Q: What surface of the target, a bacterial zinc finger CHC2-type domain-containing protein, does this antibody Fv cover?

Target: MIEAPWTDAQVENLNRWQQSGHVHPFTCPNHHDASRVLIAKPDGWHCPGCEYTQTWAHAGMVLGPPPDPFQGLRR

Starting Fv: VH: QVQLQESGGGLVNLGGSMTLSCVASGFTLSDSTLSWVRQTPEKTLELVAAILAGNGRTYYPDTLKGRVTISRDNAKKTLYLQMSSLNFEDTALYYCARDDFDPPYSLYWGQGTTVTVSS VL: DIELTQSPPSLPVSLGDQVSISCRSSQSVEDFFGNEMLHWYLQKPGQSPKLVIYKVSNRDSGVPDRFSGSGSGTDFTLKISRVAAEDLGLYFCSQNVHPIITFGSGTKLEIK

Co-folded model of the target and the binder:
């Protein structure tokens, strides 16, 4: 795992992971109706719908999402 | 609490077109991958279309590509399926489904709406 | 696409029997985090599918402990000890490791 603070490049890659759609995003554990898809900032993950934060990320995520395996099925 | 309610089914002529709707509540539509899954009269389940969380990329099986379109309206909390050039193989019970990225990480199913293609 | 081969297609039983249903995937159903995204649903007549087992072996809330799931890699099993009347219906395995979800062909659990 990789502890915050993260570089700007790592933050960008983490947010690309969250927005890619072909991998499961990292989500807030709290139950609420607002979005629970975490947003990466230099100091860690932040929930857009509550006060939840997390200061570590899985090491592979800082490189961005894997290639989309379903590219041939897209419009 | 998550709720999905399909509508728009019914009898449709061979070669015709129709649009199915799924009104959703209890979550932000763009946080989830949403799908239309149909169950044939033989009870086989198959994906008809999917729209990805976030960017809204769409997926279609090759056999349906070109004649189905999935879309969402986040403001109305509604998922749509447009189908054209309907044939007898499209007769099925159509479910709206939410791919839940949280525990239990499984599909949440609506109640379904029936499409019957007749000549 | 990840194909799911489910067997048997039909399981005639007596109440109280122990049964097993098999689901085999054409490739790994493991996500980036190491979760095996293989699930089991029961569809009773006139109803939508309901979750029974998620991520191979975890019972959904309210599912009795006579249901158990097992397996790894590409071979997965749903086991029902002491089949009850409310367990009858159509069982499906399903995977959602990727956005293109797929389903097994179904197993009808019915009285002999």
């Amino acid at each position: 795992m990789i502890e915050a603070p993260w570089t700007d490049a790592q933050v960008e890659n983490l947010n690309r992971w969250q927005q890619s759609g072909h991998v499961h995003p990292f989500t807030c554990p709290n139950h609420h109706d607002a979005s629970r898809v975490l947003i990466a900032k230099p100091d860690g993950w932040h929930c857009p719908g509550c006060e939840y934060t997390q200061t570590w990320a899985h090491a592979g995520m800082v490189l961005g999402p894997p290639p989309d395996p379903f590219q041939g099925l897209r419009r | 609490q998550v709720q999905l309610q399909e509508s728009g089914g019914g009898l449709v002529n061979l070669g015709g077109s129709m649009t199915l709707s799924c009104v959703a509540s209890g979550f932000t539509l763009s946080d989830s991958t949403l799908s239309w899954v149909r169950q044939t009269p033989e009870k086989t389940l198959e994906l008809v279309a999917a729209i990805l969380a976030g960017n809204g990329r769409t997926y279609y099986p090759d056999t349906l590509k070109g004649r189905v379109t999935i879309s969402r309206d986040n403001a109305k909390k509604t998922l749509y399926l447009q189908m054209s050039s309907l044939n007898f193989e499209d007769t099925a019970l159509y479910y709206c489904a939410r791919d839940d990225f949280d525990p239990p990480y499984s599909l949440y199913w609506g109640q379904g709406t029936t499409v019957t293609v007749s000549s | 696409d990840i194909e799911l081969t489910q067997s048997p297609p039909s399981l005639p039983v007596s109440l109280g029997d122990q049964v097993s249903i098999s689901c085999r995937s054409s490739q790994s159903v493991e996500d980036f985090f190491g979760n095996e995204m293989l699930h089991w649903y029961l569809q009773k007549p006139g109803q939508s599918p309901k979750l029974v087992i998620y991520k191979v072996s975890n019972r959904d809330s309210g599912v009795p402990d006579r249901f158990s799931g097992s397996g790894s890699g590409t071979d997965f099993t749903l086991k029902i000890s002491r089949v009850a009347a409310e367990d009858l219906g159509l069982y499906f395995c399903s995977q959602n490791v990727h956005p293109i979800i797929t389903f097994g062909s179904g197993t009808k659990l019915e009285i002999k």

A: Mostly loops, with some adjoining helix. All structures here are models, so every binding effect is computed rather than measured. Numbering is sequential along each chain. Binder residues are marked VH or VL, and the rest are the target's.

Q: The starting design has no reliable pose, so the contacts of VH Ala53 in CDR-H2 are unknown. Does VH Ala53Gln improve binding?

A: Yes, predicted binding improves, making this the current lead. The glutamine hydrogen-bonds to the Gln18 backbone and rests against Pro25. A polar side chain probably suits this exposed backbone.

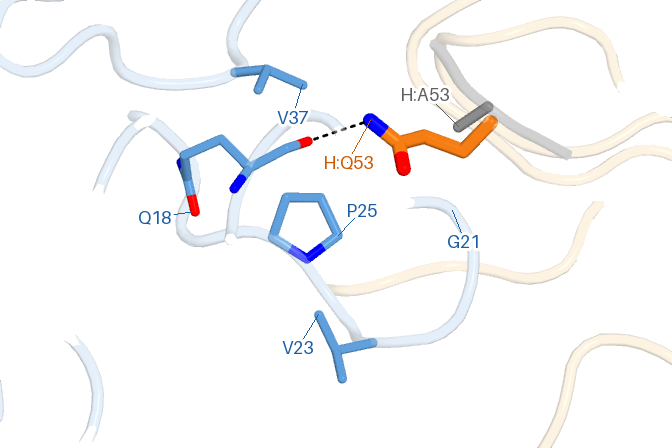
VH Ala53Gln near Gln18 and Pro25, with the old side chain gray, the new one orange and target residues blue. In every panel, a dashed line is a polar contact in that particular model; a bond that most other predictions lack is treated as absent in the text.

Q: VH Arg57 forms a salt bridge with Asp68, VH Asp102 bonds to Thr27 and Arg36, and VL Phe33 packs against Trp17, Phe26, His58 and Met61. Does VH Arg57Gln + VH Asp102Met + VL Phe33Leu favor binding?

A: The prediction disfavors it, and no dependable pose remains. Losing salt bridges or aromatic packing could be responsible, but the effects cannot be separated.

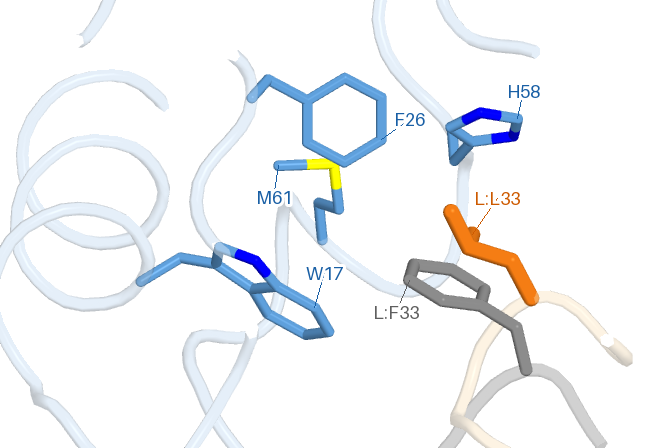
VL Phe33Leu beside Trp17, Phe26, His58 and Met61.

Q: In CDR-H1, VH Asp31 hydrogen-bonds to Ser35 and the Arg36 backbone, and touches Val37. Do we lose affinity with VH Asp31Ile?

A: Yes, predicted affinity falls and the pose becomes uncertain. Isoleucine's side chain cannot hydrogen-bond, which this loop seems to require.

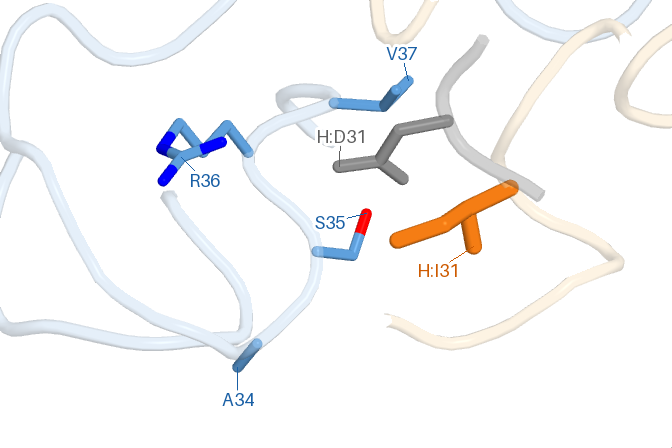
VH Asp31Ile beside Ser35, Arg36 and Val37.

Q: VH Gly26 grazes His32 and Asp33, VH Tyr59 grazes Arg75, and VH Asp102 pairs with Arg36. Does VH Gly26Leu + VH Tyr59Arg + VH Asp102Lys reduce binding?

A: No, modeled binding holds, and the lead stays. The leucine just brushes Asp33. The arginine forms a salt bridge with Asp68 but lies against Arg74, while the lysine bonds to the Cys28 backbone near Arg36. New bonds and like-charge repulsion may cancel.

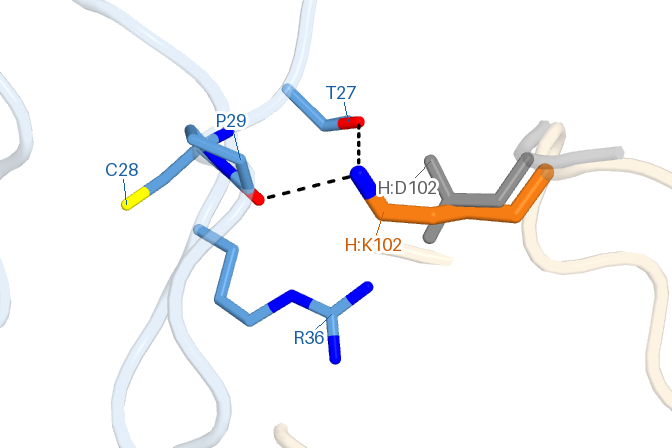
VH Asp102Lys near Thr27, Cys28 and Arg36.

Q: In CDR-H3, VH Asp100 has no steady contact and VH Phe101 lies against His24 and Pro25. In CDR-L1, VL Phe32 touches Trp17, Gly60 and Pro66. Would VH Asp100Glu + VH Phe101Leu + VL Phe32Tyr bind more strongly?

A: Yes, much more strongly in the prediction, and all three enter the lead. The glutamate skims His24, the leucine meets Thr27 and the tyrosine rests on Pro66. VH Tyr105 gains packing against His24, while VH Asp102 loses its Thr27 bond. CDR-H3 may sit better, though no single mutation can take credit.

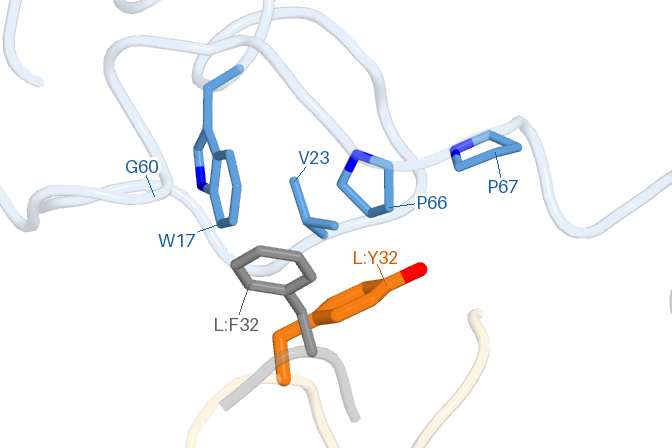
VL Phe32Tyr near Trp17, Gly60 and Pro66.

Q: VL His98 in CDR-L3 lies against Pro69 and Phe70. Does VL His98Tyr weaken or strengthen the association?

A: Neither, as modeled, so the histidine stays. Tyrosine packs against His22 instead, and VL Pro99 loses that contact, apparently an even trade.

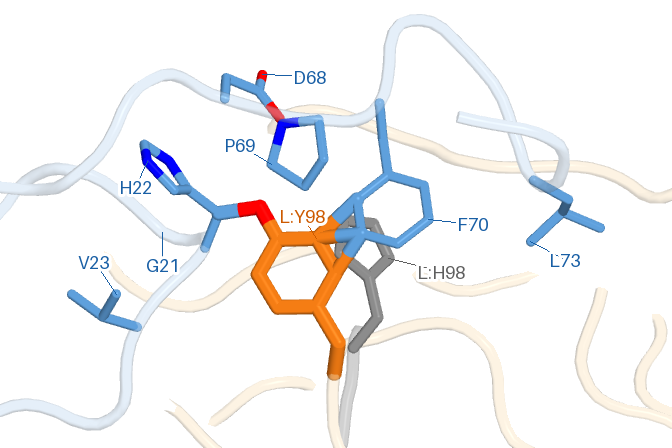
VL His98Tyr among His22, Pro69 and Phe70.

Q: VL Tyr32 rests on Pro66. Does the reversion VL Tyr32Phe improve on the current lead?

A: No, predicted binding is on a par, and tyrosine stays. Phenylalanine touches Trp17, Gly60 and Pro66. The hydroxyl seems dispensable, suggesting that the earlier large gain came from one or both VH mutations.

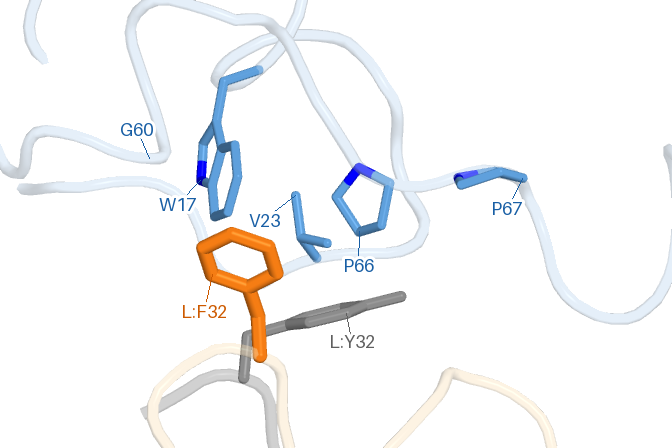
VL Tyr32Phe near Trp17, Gly60 and Pro66.

Q: VH Gln53 bonds to the Gln18 backbone and touches Pro25. Does VH Gln53Ser favor or disfavor binding?

A: Neither, the model suggests, and glutamine is kept. Serine only brushes Gln19 and Gly21, so the bond to Gln18 appears inessential.

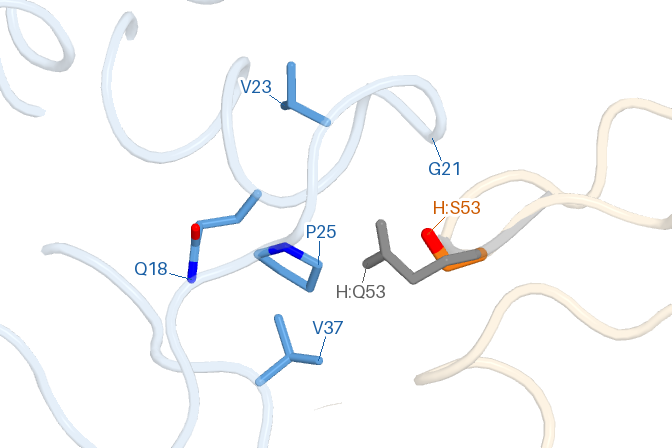
VH Gln53Ser near Gln18, Gly21 and Pro25.

Q: Do we lose affinity if VH Gln53Ala replaces that same glutamine?

A: Yes, computed affinity falls. Alanine makes only faint contact with Gly21. Polarity may matter more than length here, though the contacts do not explain serine's advantage.

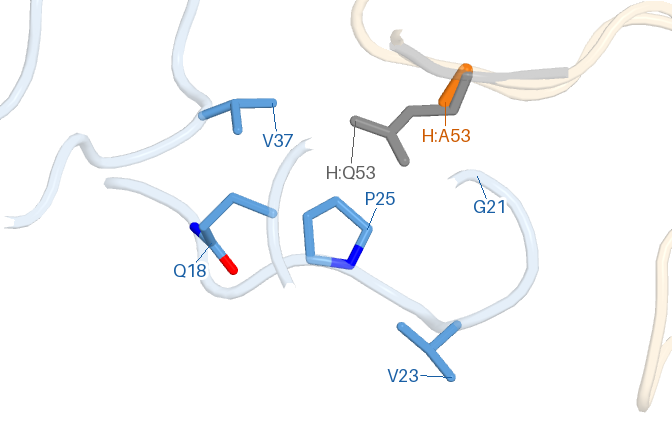
VH Gln53Ala near Gln18, Gly21 and Pro25.

Q: VH Tyr105 in CDR-H3 packs against His24. Does VH Tyr105Trp reduce binding?

A: Yes, it reduces predicted binding. Yet tryptophan keeps the packing and adds a hydrogen bond to His24, while VH Leu101 reaches Arg36 and VH Asp102 reaches His31. These contacts leave the decline unexplained.

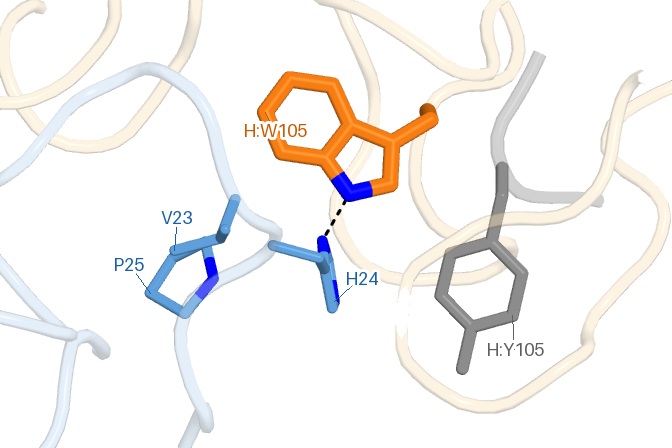
VH Tyr105Trp beside Val23, His24 and Pro25.

Q: VL Pro99 in CDR-L3 sits against His22. Would binding get stronger with VL Pro99Ser?

A: Yes, it is expected to, and this mutant becomes the lead. Serine hydrogen-bonds to the Gly21 backbone, which proline cannot do, and that may explain the gain. VH Leu52 and VH Arg57 also settle against Arg74, despite the arginines' like charges.

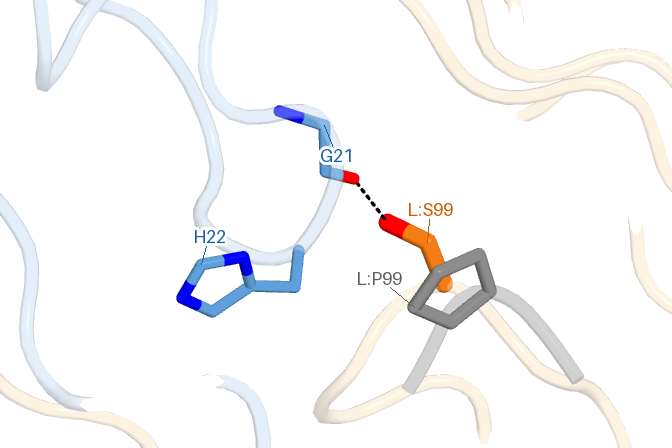
VL Pro99Ser beside Gly21 and His22.

Q: VL Tyr32 now touches Trp17 and Pro66. Does VL Tyr32Ile weaken or strengthen the association?

A: It weakens it in the model. Isoleucine keeps Trp17 but misses Pro66. VH Thr28 loses a backbone bond to Asp33, and both VH Leu52 and VL His98 lose their hold on Arg74. Tyrosine and phenylalanine each reach Pro66, so an aromatic ring probably fits best.

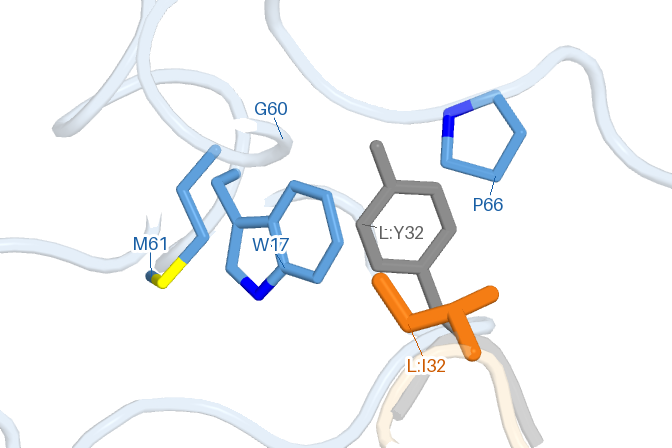
VL Tyr32Ile near Trp17 and Pro66.

Q: VL Ile100 in CDR-L3 contacts Phe70 and Arg74. Does VL Ile100Phe bind better than the current lead?

A: Yes, predicted binding improves, and it takes over as lead. Phenylalanine packs against Phe70 and Leu73, and the VL Ser99 backbone gains a bond to Arg74. A longer hydrophobic side chain likely covers this greasy patch better.

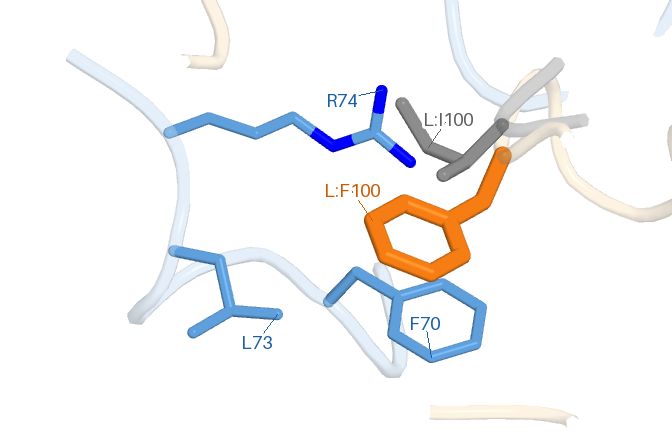
VL Ile100Phe beside Phe70, Leu73 and Arg74.

Q: VH Leu101 touches Thr27 and bonds to His24 through its backbone. Does VH Leu101Pro favor binding?

A: It appears neutral in the prediction, so leucine stays. Proline gives up that bond but nestles against Pro25 and Thr27. New hydrogen bonds from VH Asp99 to His24 and VH Asp102 to Thr27 may compensate.

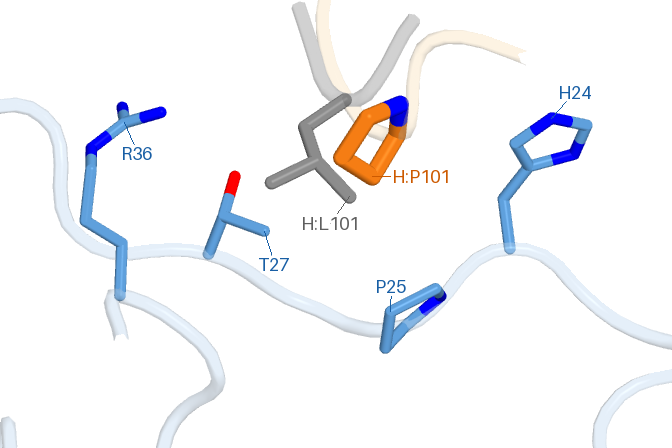
VH Leu101Pro near His24, Pro25 and Thr27.

Q: VL Phe100 covers Phe70 and Leu73. Do we lose affinity with VL Phe100Met?

A: No, modeled affinity is kept, and the lead is unchanged. Methionine covers the same residues, suggesting that hydrophobic reach matters more than aromaticity.

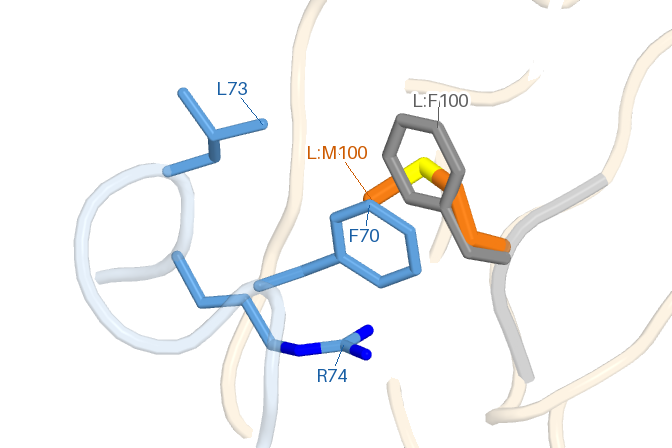
VL Phe100Met beside Phe70, Leu73 and Arg74.

Q: VH Leu52 touches Gly21 and Arg74, VH Tyr105 touches His24, and VL Phe33 sits among Trp17, Phe26, His58 and Met61. Does VH Leu52Phe + VH Tyr105Ser + VL Phe33Leu reduce binding?

A: Yes, predicted binding drops sharply, leaving no credible pose. Both mutants carrying VL Phe33Leu lose their pose, which casts suspicion on it, but neither isolates it. Crowding at VH 52 or losing the ring at VH 105 could also contribute.

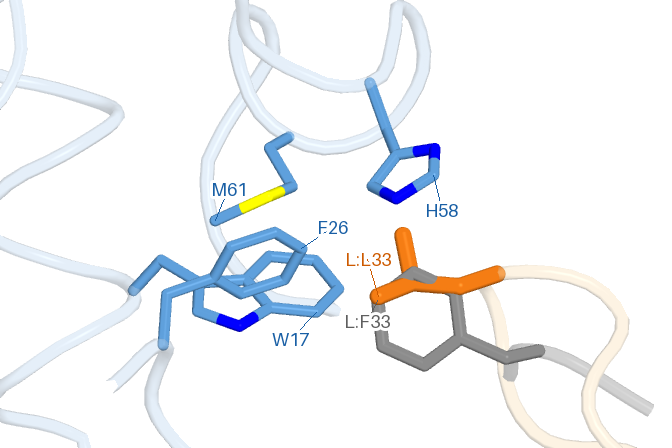
VL Phe33Leu among Trp17, Phe26, His58 and Met61.

Q: VH Thr33 in CDR-H1 just grazes Gly21. Would VH Thr33Glu strengthen binding?

A: No, it is predicted to weaken it greatly. Glutamate finds no steady partner. VH Gln53 gains contact with Gly21, but VH Arg57 loses Arg75, VL Ile2 loses Phe70, and VL His98 loses its bond to Arg74. A larger, unpaired charge may unsettle the whole interface.

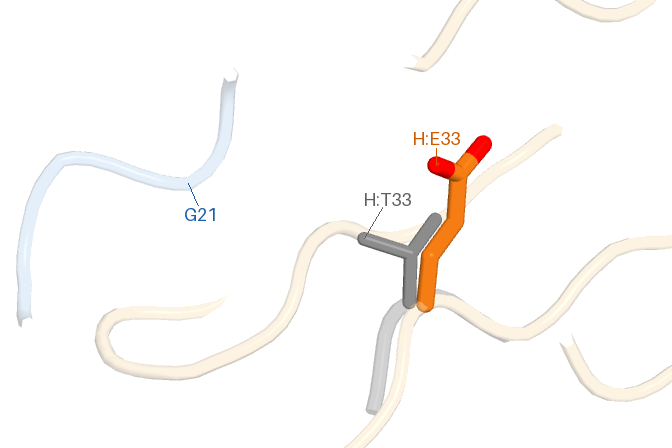
VH Thr33Glu near Gly21.

Q: Which design is best overall?

A: The one carrying VH Ala53Gln + VH Asp100Glu + VH Phe101Leu + VL Phe32Tyr + VL Pro99Ser + VL Ile100Phe. Its predicted binding is far better than the starting design's, with a confidently modeled interface.

Final Fv: VH: QVQLQESGGGLVNLGGSMTLSCVASGFTLSDSTLSWVRQTPEKTLELVAAILQGNGRTYYPDTLKGRVTISRDNAKKTLYLQMSSLNFEDTALYYCARDELDPPYSLYWGQGTTVTVSS VL: DIELTQSPPSLPVSLGDQVSISCRSSQSVEDYFGNEMLHWYLQKPGQSPKLVIYKVSNRDSGVPDRFSGSGSGTDFTLKISRVAAEDLGLYFCSQNVHSFITFGSGTKLEIK

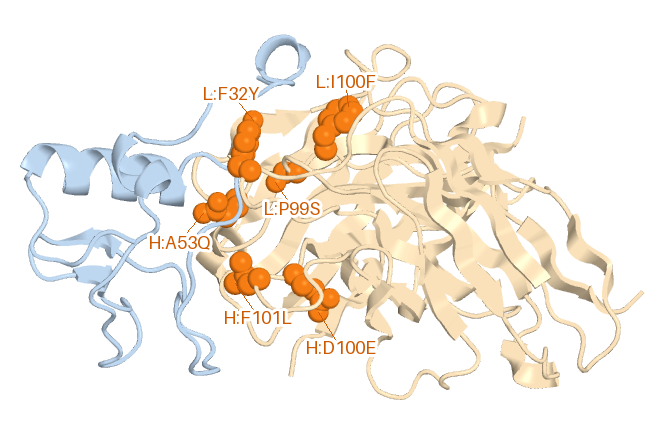
The final complex, with the target pale blue, the binder pale orange and side chains that differ from the start as orange spheres.

Q: What does this target want from a binder?

A: The predictions favor hydrophobic cover on two patches. One takes an aromatic VL 32 against Pro66, with VL Phe33 against Trp17, Phe26, His58 and Met61. The other, Phe70 and Leu73, takes phenylalanine or methionine at VL 100.

Elsewhere they favor polar side chains: VH Asp31 at Ser35 and Arg36, glutamine or serine at VH 53, and VL Ser99 at the Gly21 backbone. Along His24 to Thr27, they favor VH Glu100 with leucine or proline at VH 101, and VH Tyr105 against His24.

They argue against isoleucine at VH 31 or VL 32, alanine at VH 53, tryptophan at VH 105 and especially glutamate at VH 33. Shrinking VL Phe33 looks risky too, though the evidence comes only from combined mutations.